Engineer: What chemical problem does this site pose?

Analyst: The target is glucosamine 6-phosphate N-acetyltransferase from Strongyloidea. Its site joins a helix, where greasy V124, A127 and L131 lie among basic R121, K128 and R132, to a strand, C97 to V101, whose backbone is open to pairing. A binder must cover grease, answer positive charge and satisfy backbone polar groups all at once.

Engineer: Here are the sequences.

Target: MFNPELLTPEVVGQVQNGFLVRPLKISDYDNGFLDVLAQLTTVGEISREAFEERFRSMSMTRPLAYYVVVVEDLSNGRVVGAATLVIEWKFIHQAGCRGRVEDVVVDKEMRGRKMGALLNRILVALAKQILRS

Starting minibinder: GKKMYFDAQVTLVPIDEDEDEDDEETETFSFTSDEDDDDEEFRKRLSKFLSYVFDKFDDKYKITLDFTMSLED

Folding the sequences together gives this model.
């Protein structure tokens, strides 16, 4: 979805061994991303074509406004968490931004590992990194 | 370097699709940066705040964080 180099060690911080925080990939259609998201709210049936079209549309905004991150379980390559950062670029506050972290979901088998709070912290740090660049 | 201004509100909205927009079921929590925060203190305070908020929710809530952020001299 976005440049993975924005997810620096300072942005990501400490993550439990065996898990990787990274940008959403177009191939995550096959790695359970929509299945995890469906635990939060209604997703419905999304074809591969519809998913890929939305993915490309979000990734082609200029300036980039959509940052979807996932938590990958490295033992099986499955998505076990996700969150979305949406940025509105502003002139106010010395050309700052408004941001929203939403669609935060953690797979039911991974709950109790504090991944929801982790994802929010990472996306706030990501917003700071983006604003600096 | 520049100092970060950060002002946030976390909103907890019930997940139930039949839920109306009744404000009685929506909860909000606020967090702001402190002028004395360096990057490490900001991270610690934010992590504490988020842990508190997420520990209080059950599986019935969508959690949304809205914030304003700027880098100021």
């Amino acid at each position: 979805m976005f440049n993975p180099e924005l997810l620096t060690p300072e942005v990501v911080g400490q993550v439990q061994n065996g898990f990787l925080v990274r940008p959403l990939k177009i191939s995550d259609y096959d790695n359970g991303f929509l299945d995890v998201l469906a635990q939060l709210t209604t997703v419905g049936e999304i074809s591969r074509e519809a998913f890929e079209e939305r993915f490309r549309s979000m990734s082609m905004t200029r300036p980039l406004a959509y940052y979807v991150v996932v938590v990958e379980d490295l033992s099986n390559g499955r998505v076990v968490g996700a969150a979305t950062l949406v940025i509105e670029w502003k002139f106010i506050h010395q050309a700052g931004c408004r941001g929203r972290v939403e669609d935060v979901v953690v797979d039911k088998e991974m709950r109790g590992r504090k991944m929801g709070a982790l994802l929010n912290r990472i996306l706030v740090a990501l917003a700071k990194q983006i604003l600096r660049s | 370097g520049k100092k970060m201004y950060f002002d946030a509100q976390v909103t907890l909205v019930p997940i139930d699709e039949d839920e109306d927009e009744d404000d009685e079921e929506t909860e909000t929590f606020s967090f702001t940066s402190d002028e004395d925060d360096d990057d490490e203190e900001f991270r610690k305070r934010l992590s504490k705040f988020l842990s508190y908020v997420f520990d209080k929710f059950d599986d019935k809530y969508k959690i949304t964080l809205d914030f304003t952020m700027s880098l100021e001299d």

Analyst: Everything said here about structure or binding is computed, not measured, and whether any of these designs really binds is unknown. Each mutant is compared with the parent, the best design so far, and replaces it only if predicted to be better.

Engineer: The first mutant pairs Y to F at position 5 with F to A at position 67. Y5, on strand 1, only grazes H93. F67, on strand 3, packs on L85, G99 and A127, and its backbone bonds to that of G99. What happens?

Analyst: The pair is predicted to destabilize the complex strongly, so the parent stays. A67 keeps the backbone bond but loses the packing, and M69 nearby lets go of K128 and L131. Probably alanine is too small to fill the space.

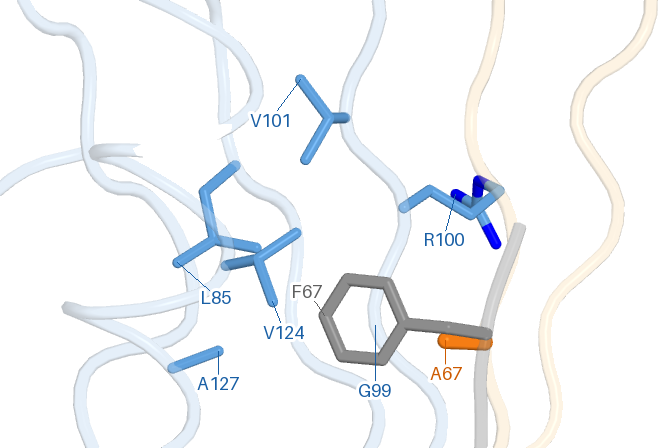
F to A at position 67, with the old side chain gray, the new one orange and target residues including L85, G99 and A127 blue. Here and below, any dashes link polar atoms that lie close in one sampled model; the text counts only contacts that most of the models share.

Engineer: Next, F to I at position 42, L to W at position 46 and F to Y at position 67. F42 and L46 sit on helix 1, both against V124; F67 is as before.

Analyst: This mutant is predicted to bind much more weakly. It has no reliable bound model, so new contacts can't be read and no single edit can be blamed. One possible factor is tyrosine's hydroxyl, a polar group brought to a greasy spot.

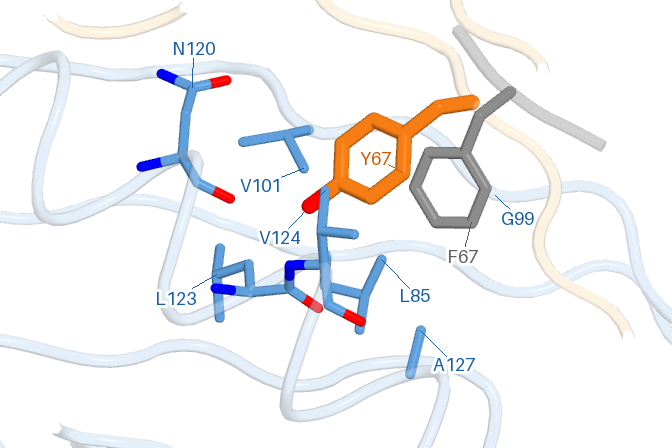
F to Y at position 67, laid onto the earlier design's pose, near L85, G99 and A127.

Engineer: What about M to Q at position 4, T to E at position 64 and F to L at position 67? M4, on strand 1, packs on K128, and T64, on strand 3, on R100.

Analyst: Binding is predicted to be badly impaired. Again the model gives no dependable pose. Leucine is greasy but lacks the flat ring of F67, which may matter; the other two edits could contribute as well.

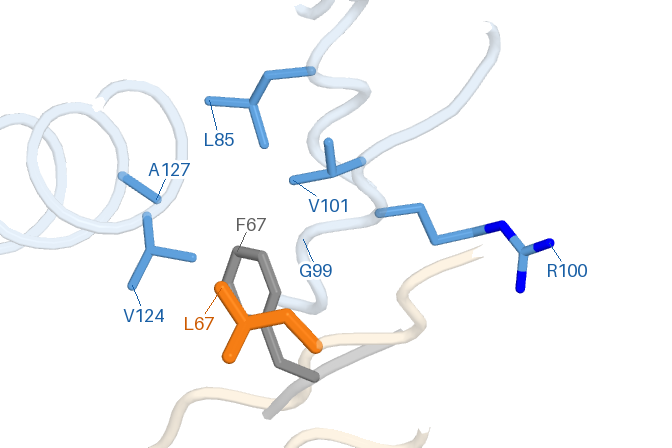
F to L at position 67, with L85, G99 and A127 among the target residues drawn.

Engineer: Then L to M at position 50, D to E at position 55 and F to Q at position 67. On helix 1, L50 packs on N120 and R121, while D55 just brushes K114.

Analyst: The complex is predicted to be strongly destabilized, with no pose to trust. Glutamine's polar amide is a likely poor match for the greasy surroundings of position 67, though the edits aren't separated.

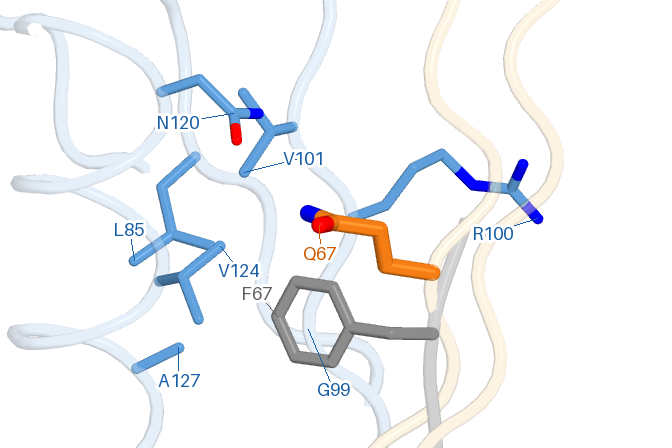
F to Q at position 67, with L85, G99 and A127 among the target residues drawn.

Engineer: The next mutant leaves F67 alone: F to Y at position 6, L to V at position 46 and K to R at position 62. F6, on strand 1, and L46 both pack on V124; K62, on strand 3, skims L40.

Analyst: It is predicted to bind more weakly, a plain loss rather than a large one. Y6 now packs on H93, V46 has no lasting contact, and R62 gains L40. D39 also loses its salt bridge with K128. Thinner greasy cover over V124 probably costs more than R62 returns.

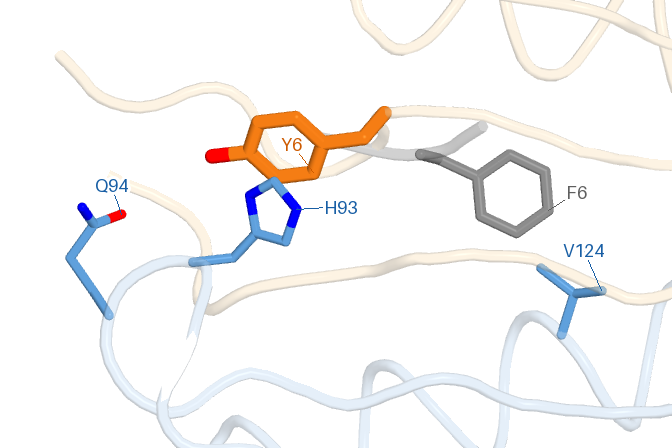
F to Y at position 6, with H93, Q94 and V124.

Engineer: Now F to L at position 54, L to A at position 65 and D to L at position 73. F54, on helix 1, packs on G116, A117 and N120. L65, on strand 3, packs on V101 and pairs with its backbone. D73, in the end loop, grazes Q94.

Analyst: That combination is predicted to destabilize the complex greatly. L54 keeps only A117, A65 keeps both its contacts, and L73 still grazes Q94. F42 and L46 come away from V124. Lost bulk is a plausible cause, but the edits can't be ranked.

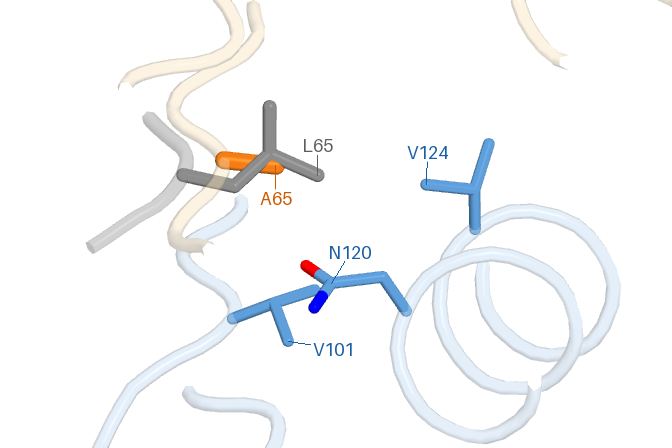
L to A at position 65, with V101, N120 and V124.

Engineer: And F to M at position 42 with L to I at position 65? F42 packs on V124, and L65 is as just described.

Analyst: Predicted binding is essentially unchanged, so the parent stays. M42 merely skims K128, while I65 holds V101 and adds N120. D39 trades K128 for R132. Gains and losses may simply cancel.

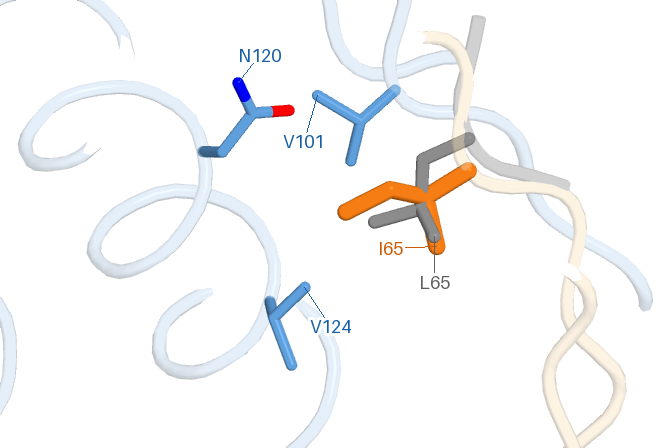
L to I at position 65, with V101, N120 and V124.

Engineer: Try R to Y at position 43 and T to D at position 68. R43, on helix 1, barely meets E10; T68, on strand 3, lightly touches H93, C97 and R98.

Analyst: This mutant is predicted to improve binding, and it becomes the parent. Y43 packs on A125, and D68 forms a salt bridge with R98, although D59 gives up its own with R111. Opposite charges at D68 and R98 offer a sensible reason, but the edits' shares are unknown.

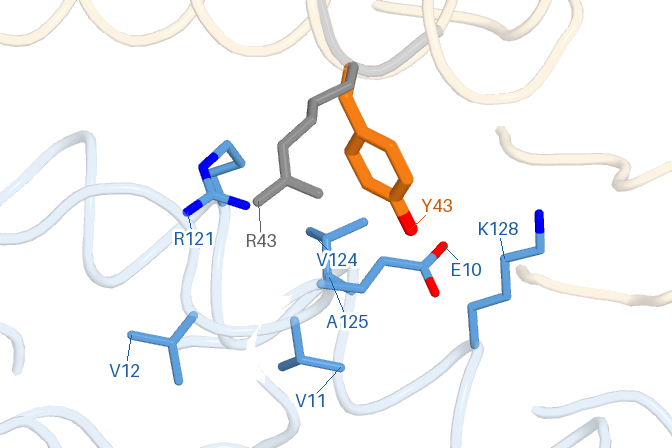
R to Y at position 43, with E10, A125 and K128 among the target residues drawn.

Engineer: On that new parent, F to L at position 6 and L to Y at position 65. F6 packs on V124; L65 packs on V101 and N120 and keeps its backbone pairing.

Analyst: Much weaker binding is predicted, and no believable pose emerges. The contacts therefore can't explain the loss. Tyrosine's extra bulk at position 65 is one candidate.

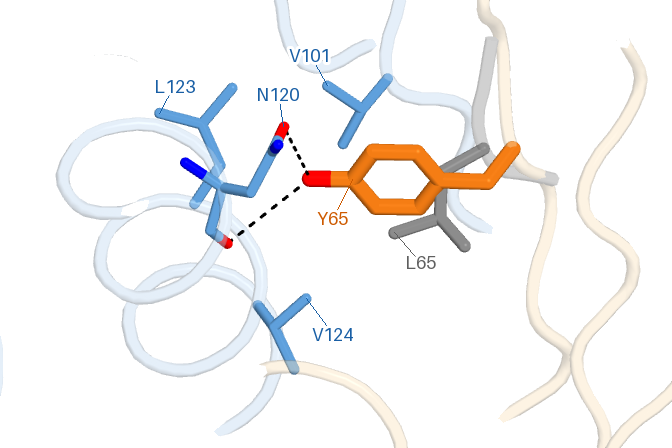
L to Y at position 65, with V101, N120, L123 and V124.

Engineer: Next, D to N at position 39 and Y to S at position 43. D39, on helix 1, has the salt bridge with K128, and Y43 packs on A125.

Analyst: The pair is predicted to destabilize the complex. N39 has no steady contact; S43 leaves A125 but hydrogen-bonds to K128. F42 and L46 also lose V124. Asparagine has no charge to offer K128, which probably contributes.

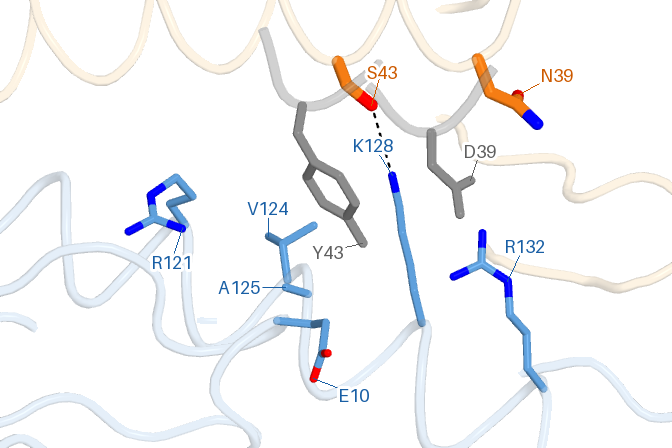
D to N at position 39 and Y to S at position 43, with A125, K128 and R132 among the target residues drawn.

Engineer: Then Q to I at position 9, F to Y at position 54 and L to Q at position 65. Q9, on strand 1, has no steady contact. F54 packs on G116, A117 and N120, and L65 on V101 and N120.

Analyst: The trio is predicted to stabilize the complex and becomes the parent. Y54 keeps its packing, adds V104 and hydrogen-bonds to N120. Q65 keeps its backbone pairing and also bonds to N120, while I9 still touches nothing. Polar groups meeting polar N120 may explain the gain.

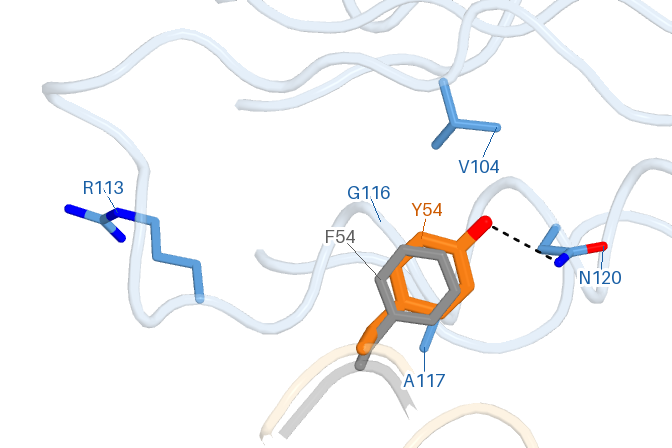
F to Y at position 54, with V104, R113, G116, A117 and N120.

Engineer: From there, L to Y at position 50, S to A at position 51 and E to D at position 72. L50 packs on A117, N120 and R121; S51 grazes A117. E72, near the end of strand 3, packs on H93 and Q94 and hydrogen-bonds to H93.

Analyst: Binding is predicted to suffer heavily. Y50 keeps its neighbors and adds V124, and A51 is little changed, but D72 only grazes Q94. D73's backbone bond to Q94 goes too. Aspartate's shorter side chain may not reach H93.

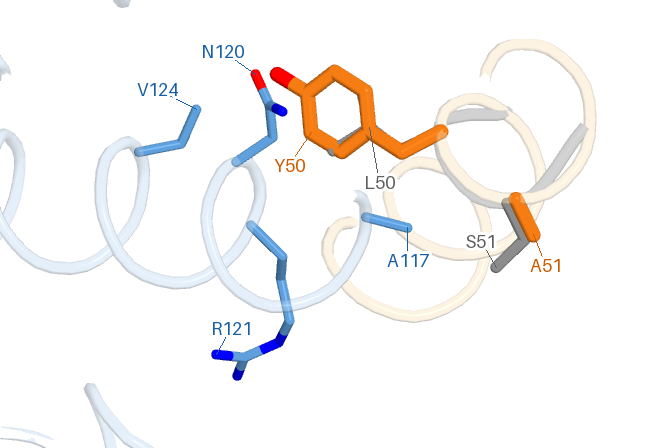
L to Y at position 50 and S to A at position 51, with A117, N120, R121 and V124.

Engineer: What of M to L at position 4 and K to N at position 48? M4 packs on K128; K48, on helix 1, has no steady contact.

Analyst: No real change in binding is predicted, and the parent stays. L4 still packs on K128, N48 remains idle, and L71 loses K128. One greasy side chain seems able to stand in for another at position 4.

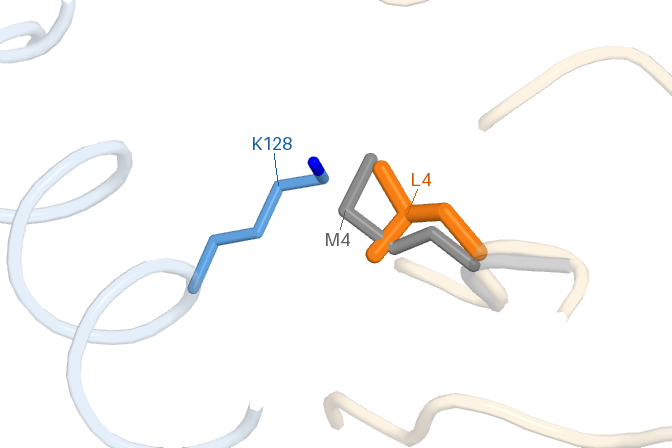
M to L at position 4, with K128.

Engineer: Now I to V at position 63, F to W at position 67 and E to V at position 72. I63, on strand 3, brushes V101 and V104. F67 and E72 hold the contacts already described.

Analyst: The mutant is predicted to bind far more weakly. W67 keeps every contact of F67 and adds R98, so its contacts don't explain the drop. V63 still only brushes the target. V72 keeps Q94 but loses H93, as expected of a side chain that can't hydrogen-bond.

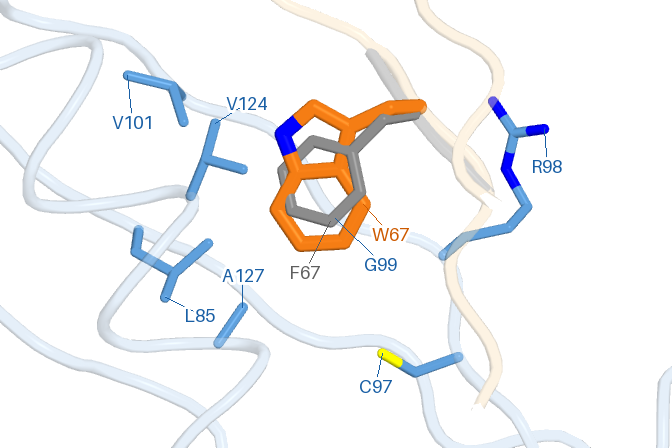
F to W at position 67, with L85, R98, G99 and A127 among the target residues drawn.

Engineer: Next, D to S at position 39 and D to M at position 58. D39 bridges to K128; D58, in a loop, has no steady contact.

Analyst: This one is predicted to impair binding, even though M58 packs on V104, V105, V106 and G116. S39 has no steady contact, and Y43 leaves A125. Losing the negative charge facing K128 probably outweighs the added grease.

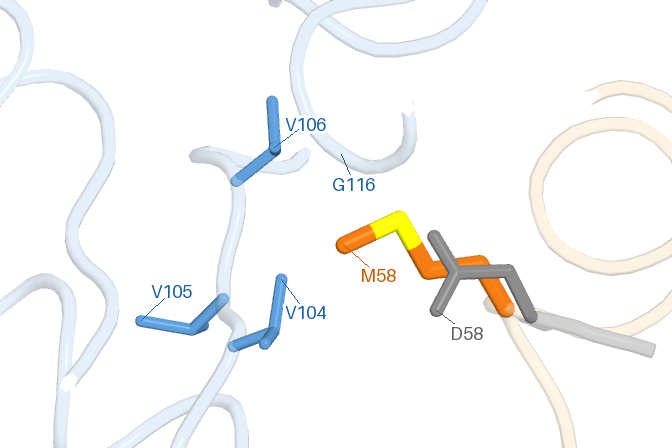
D to M at position 58, with V104, V105, V106 and G116.

Engineer: And M to T at position 4, D to S at position 39 and Y to K at position 54? M4 packs on K128, D39 bridges to it, and Y54 packs on V104, G116, A117 and N120, with a hydrogen bond to N120.

Analyst: A large destabilization is predicted. T4 stays on K128 and adds a hydrogen bond, S39 barely reaches it, and K54 holds nothing steadily. Lysine lacks the aromatic ring that packed here, a likely part of the loss.

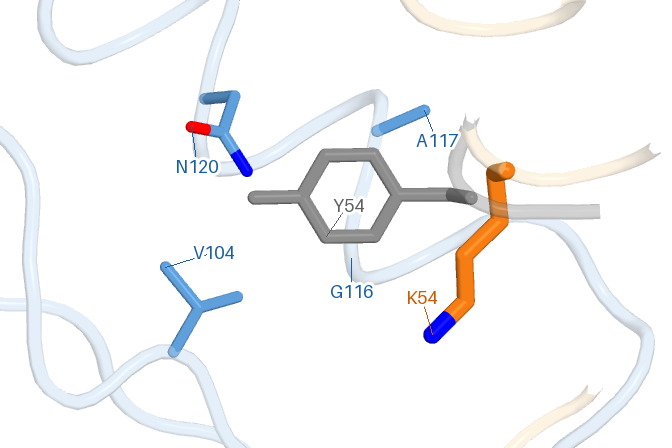
Y to K at position 54, with V104, G116, A117 and N120.

Engineer: Then M to Q at position 4, M to Y at position 69 and L to W at position 71. On strand 3, M69 packs on V124, A127, K128 and L131 and pairs with C97's backbone; L71 packs on K128, L131 and R132.

Analyst: It is predicted to bind much more weakly. Q4 barely meets K128. Y69 keeps its pairing but leaves V124 and A127, and W71 keeps only R132. The larger rings probably fit this helix face less well.

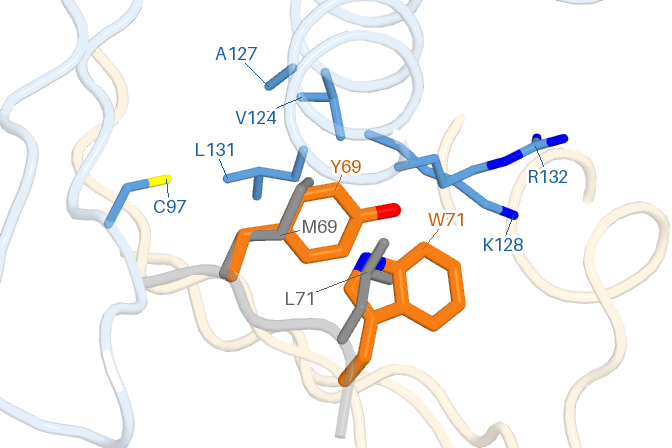
M to Y at position 69 and L to W at position 71, with V124, A127, K128 and L131 among the target residues drawn.

Engineer: Now F to Y at position 6, I to V at position 15 and Q to V at position 65. F6 packs on V124; I15, in a loop, grazes L40; Q65 pairs with V101's backbone and hydrogen-bonds to N120.

Analyst: The complex is predicted to be strongly destabilized. Y6 only skims K128, V15 has no steady contact, and V65 keeps the pairing but loses N120. Valine's side chain can't hydrogen-bond, which may be part of it.

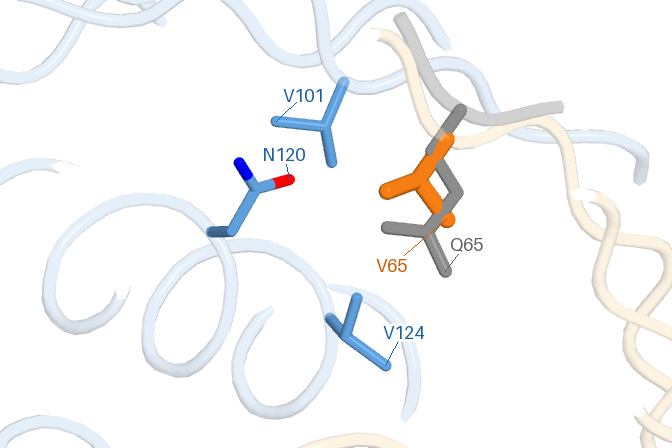
Q to V at position 65, with V101, N120 and V124.

Engineer: Finally, K to E at position 2 and D to S at position 39. K2, in the leading loop, touches nothing steadily, and D39 bridges to K128.

Analyst: Weaker binding is predicted, a plain drop. E2 gains a salt bridge with R132 and S39 a hydrogen bond to K128, yet E72 loses H93 and D73 loses Q94. The new charge pair apparently doesn't make up for the rest.

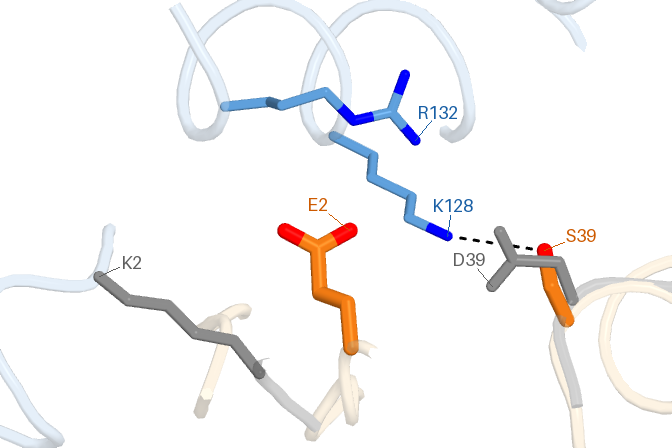
K to E at position 2 and D to S at position 39, with K128 and R132.

Engineer: So which design is best overall?

Analyst: The parent carrying R43Y, T68D, Q9I, F54Y and L65Q, predicted to bind far more tightly than the start.

Final design: GKKMYFDAIVTLVPIDEDEDEDDEETETFSFTSDEDDDDEEFYKRLSKFLSYVYDKFDDKYKITQDFDMSLED

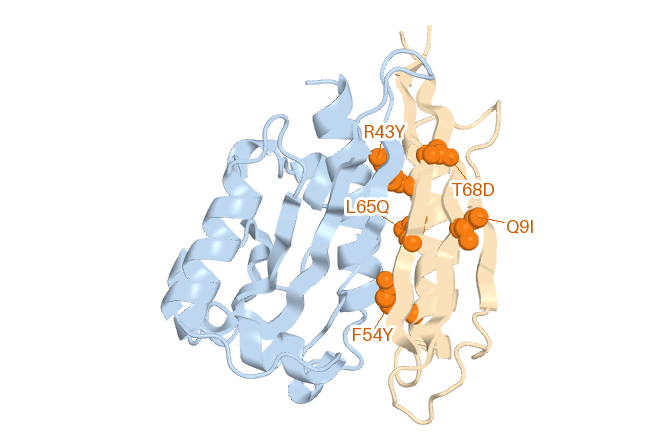
The whole final complex, with the target pale blue, the binder pale orange and the side chains that differ from the start as orange spheres.

Engineer: What does this target want from a binder?

Analyst: The predictions favor phenylalanine at position 67, against L85, G99 and A127: alanine, tyrosine, leucine, glutamine and tryptophan all came with large losses, though always beside other edits. They favor greasy side chains facing the helix at positions 6, 46, 69 and 71. Position 4 seems to tolerate leucine in place of methionine.

Acids suit the basic residues: D39 for K128, D66 for R100 and D68 for R98. Every mutant without D39 is predicted to be weaker, but never with that edit alone. Near N120, tyrosine at position 54 and glutamine at position 65 look best, combining packing or strand pairing with hydrogen bonds. At the strand's end, E72 suits H93.

What to avoid is shrinking or adding polarity at position 67, removing the charge at position 39, or putting lysine at position 54. New contacts alone are a poor guide: several mutants gain some and are still predicted to bind more weakly.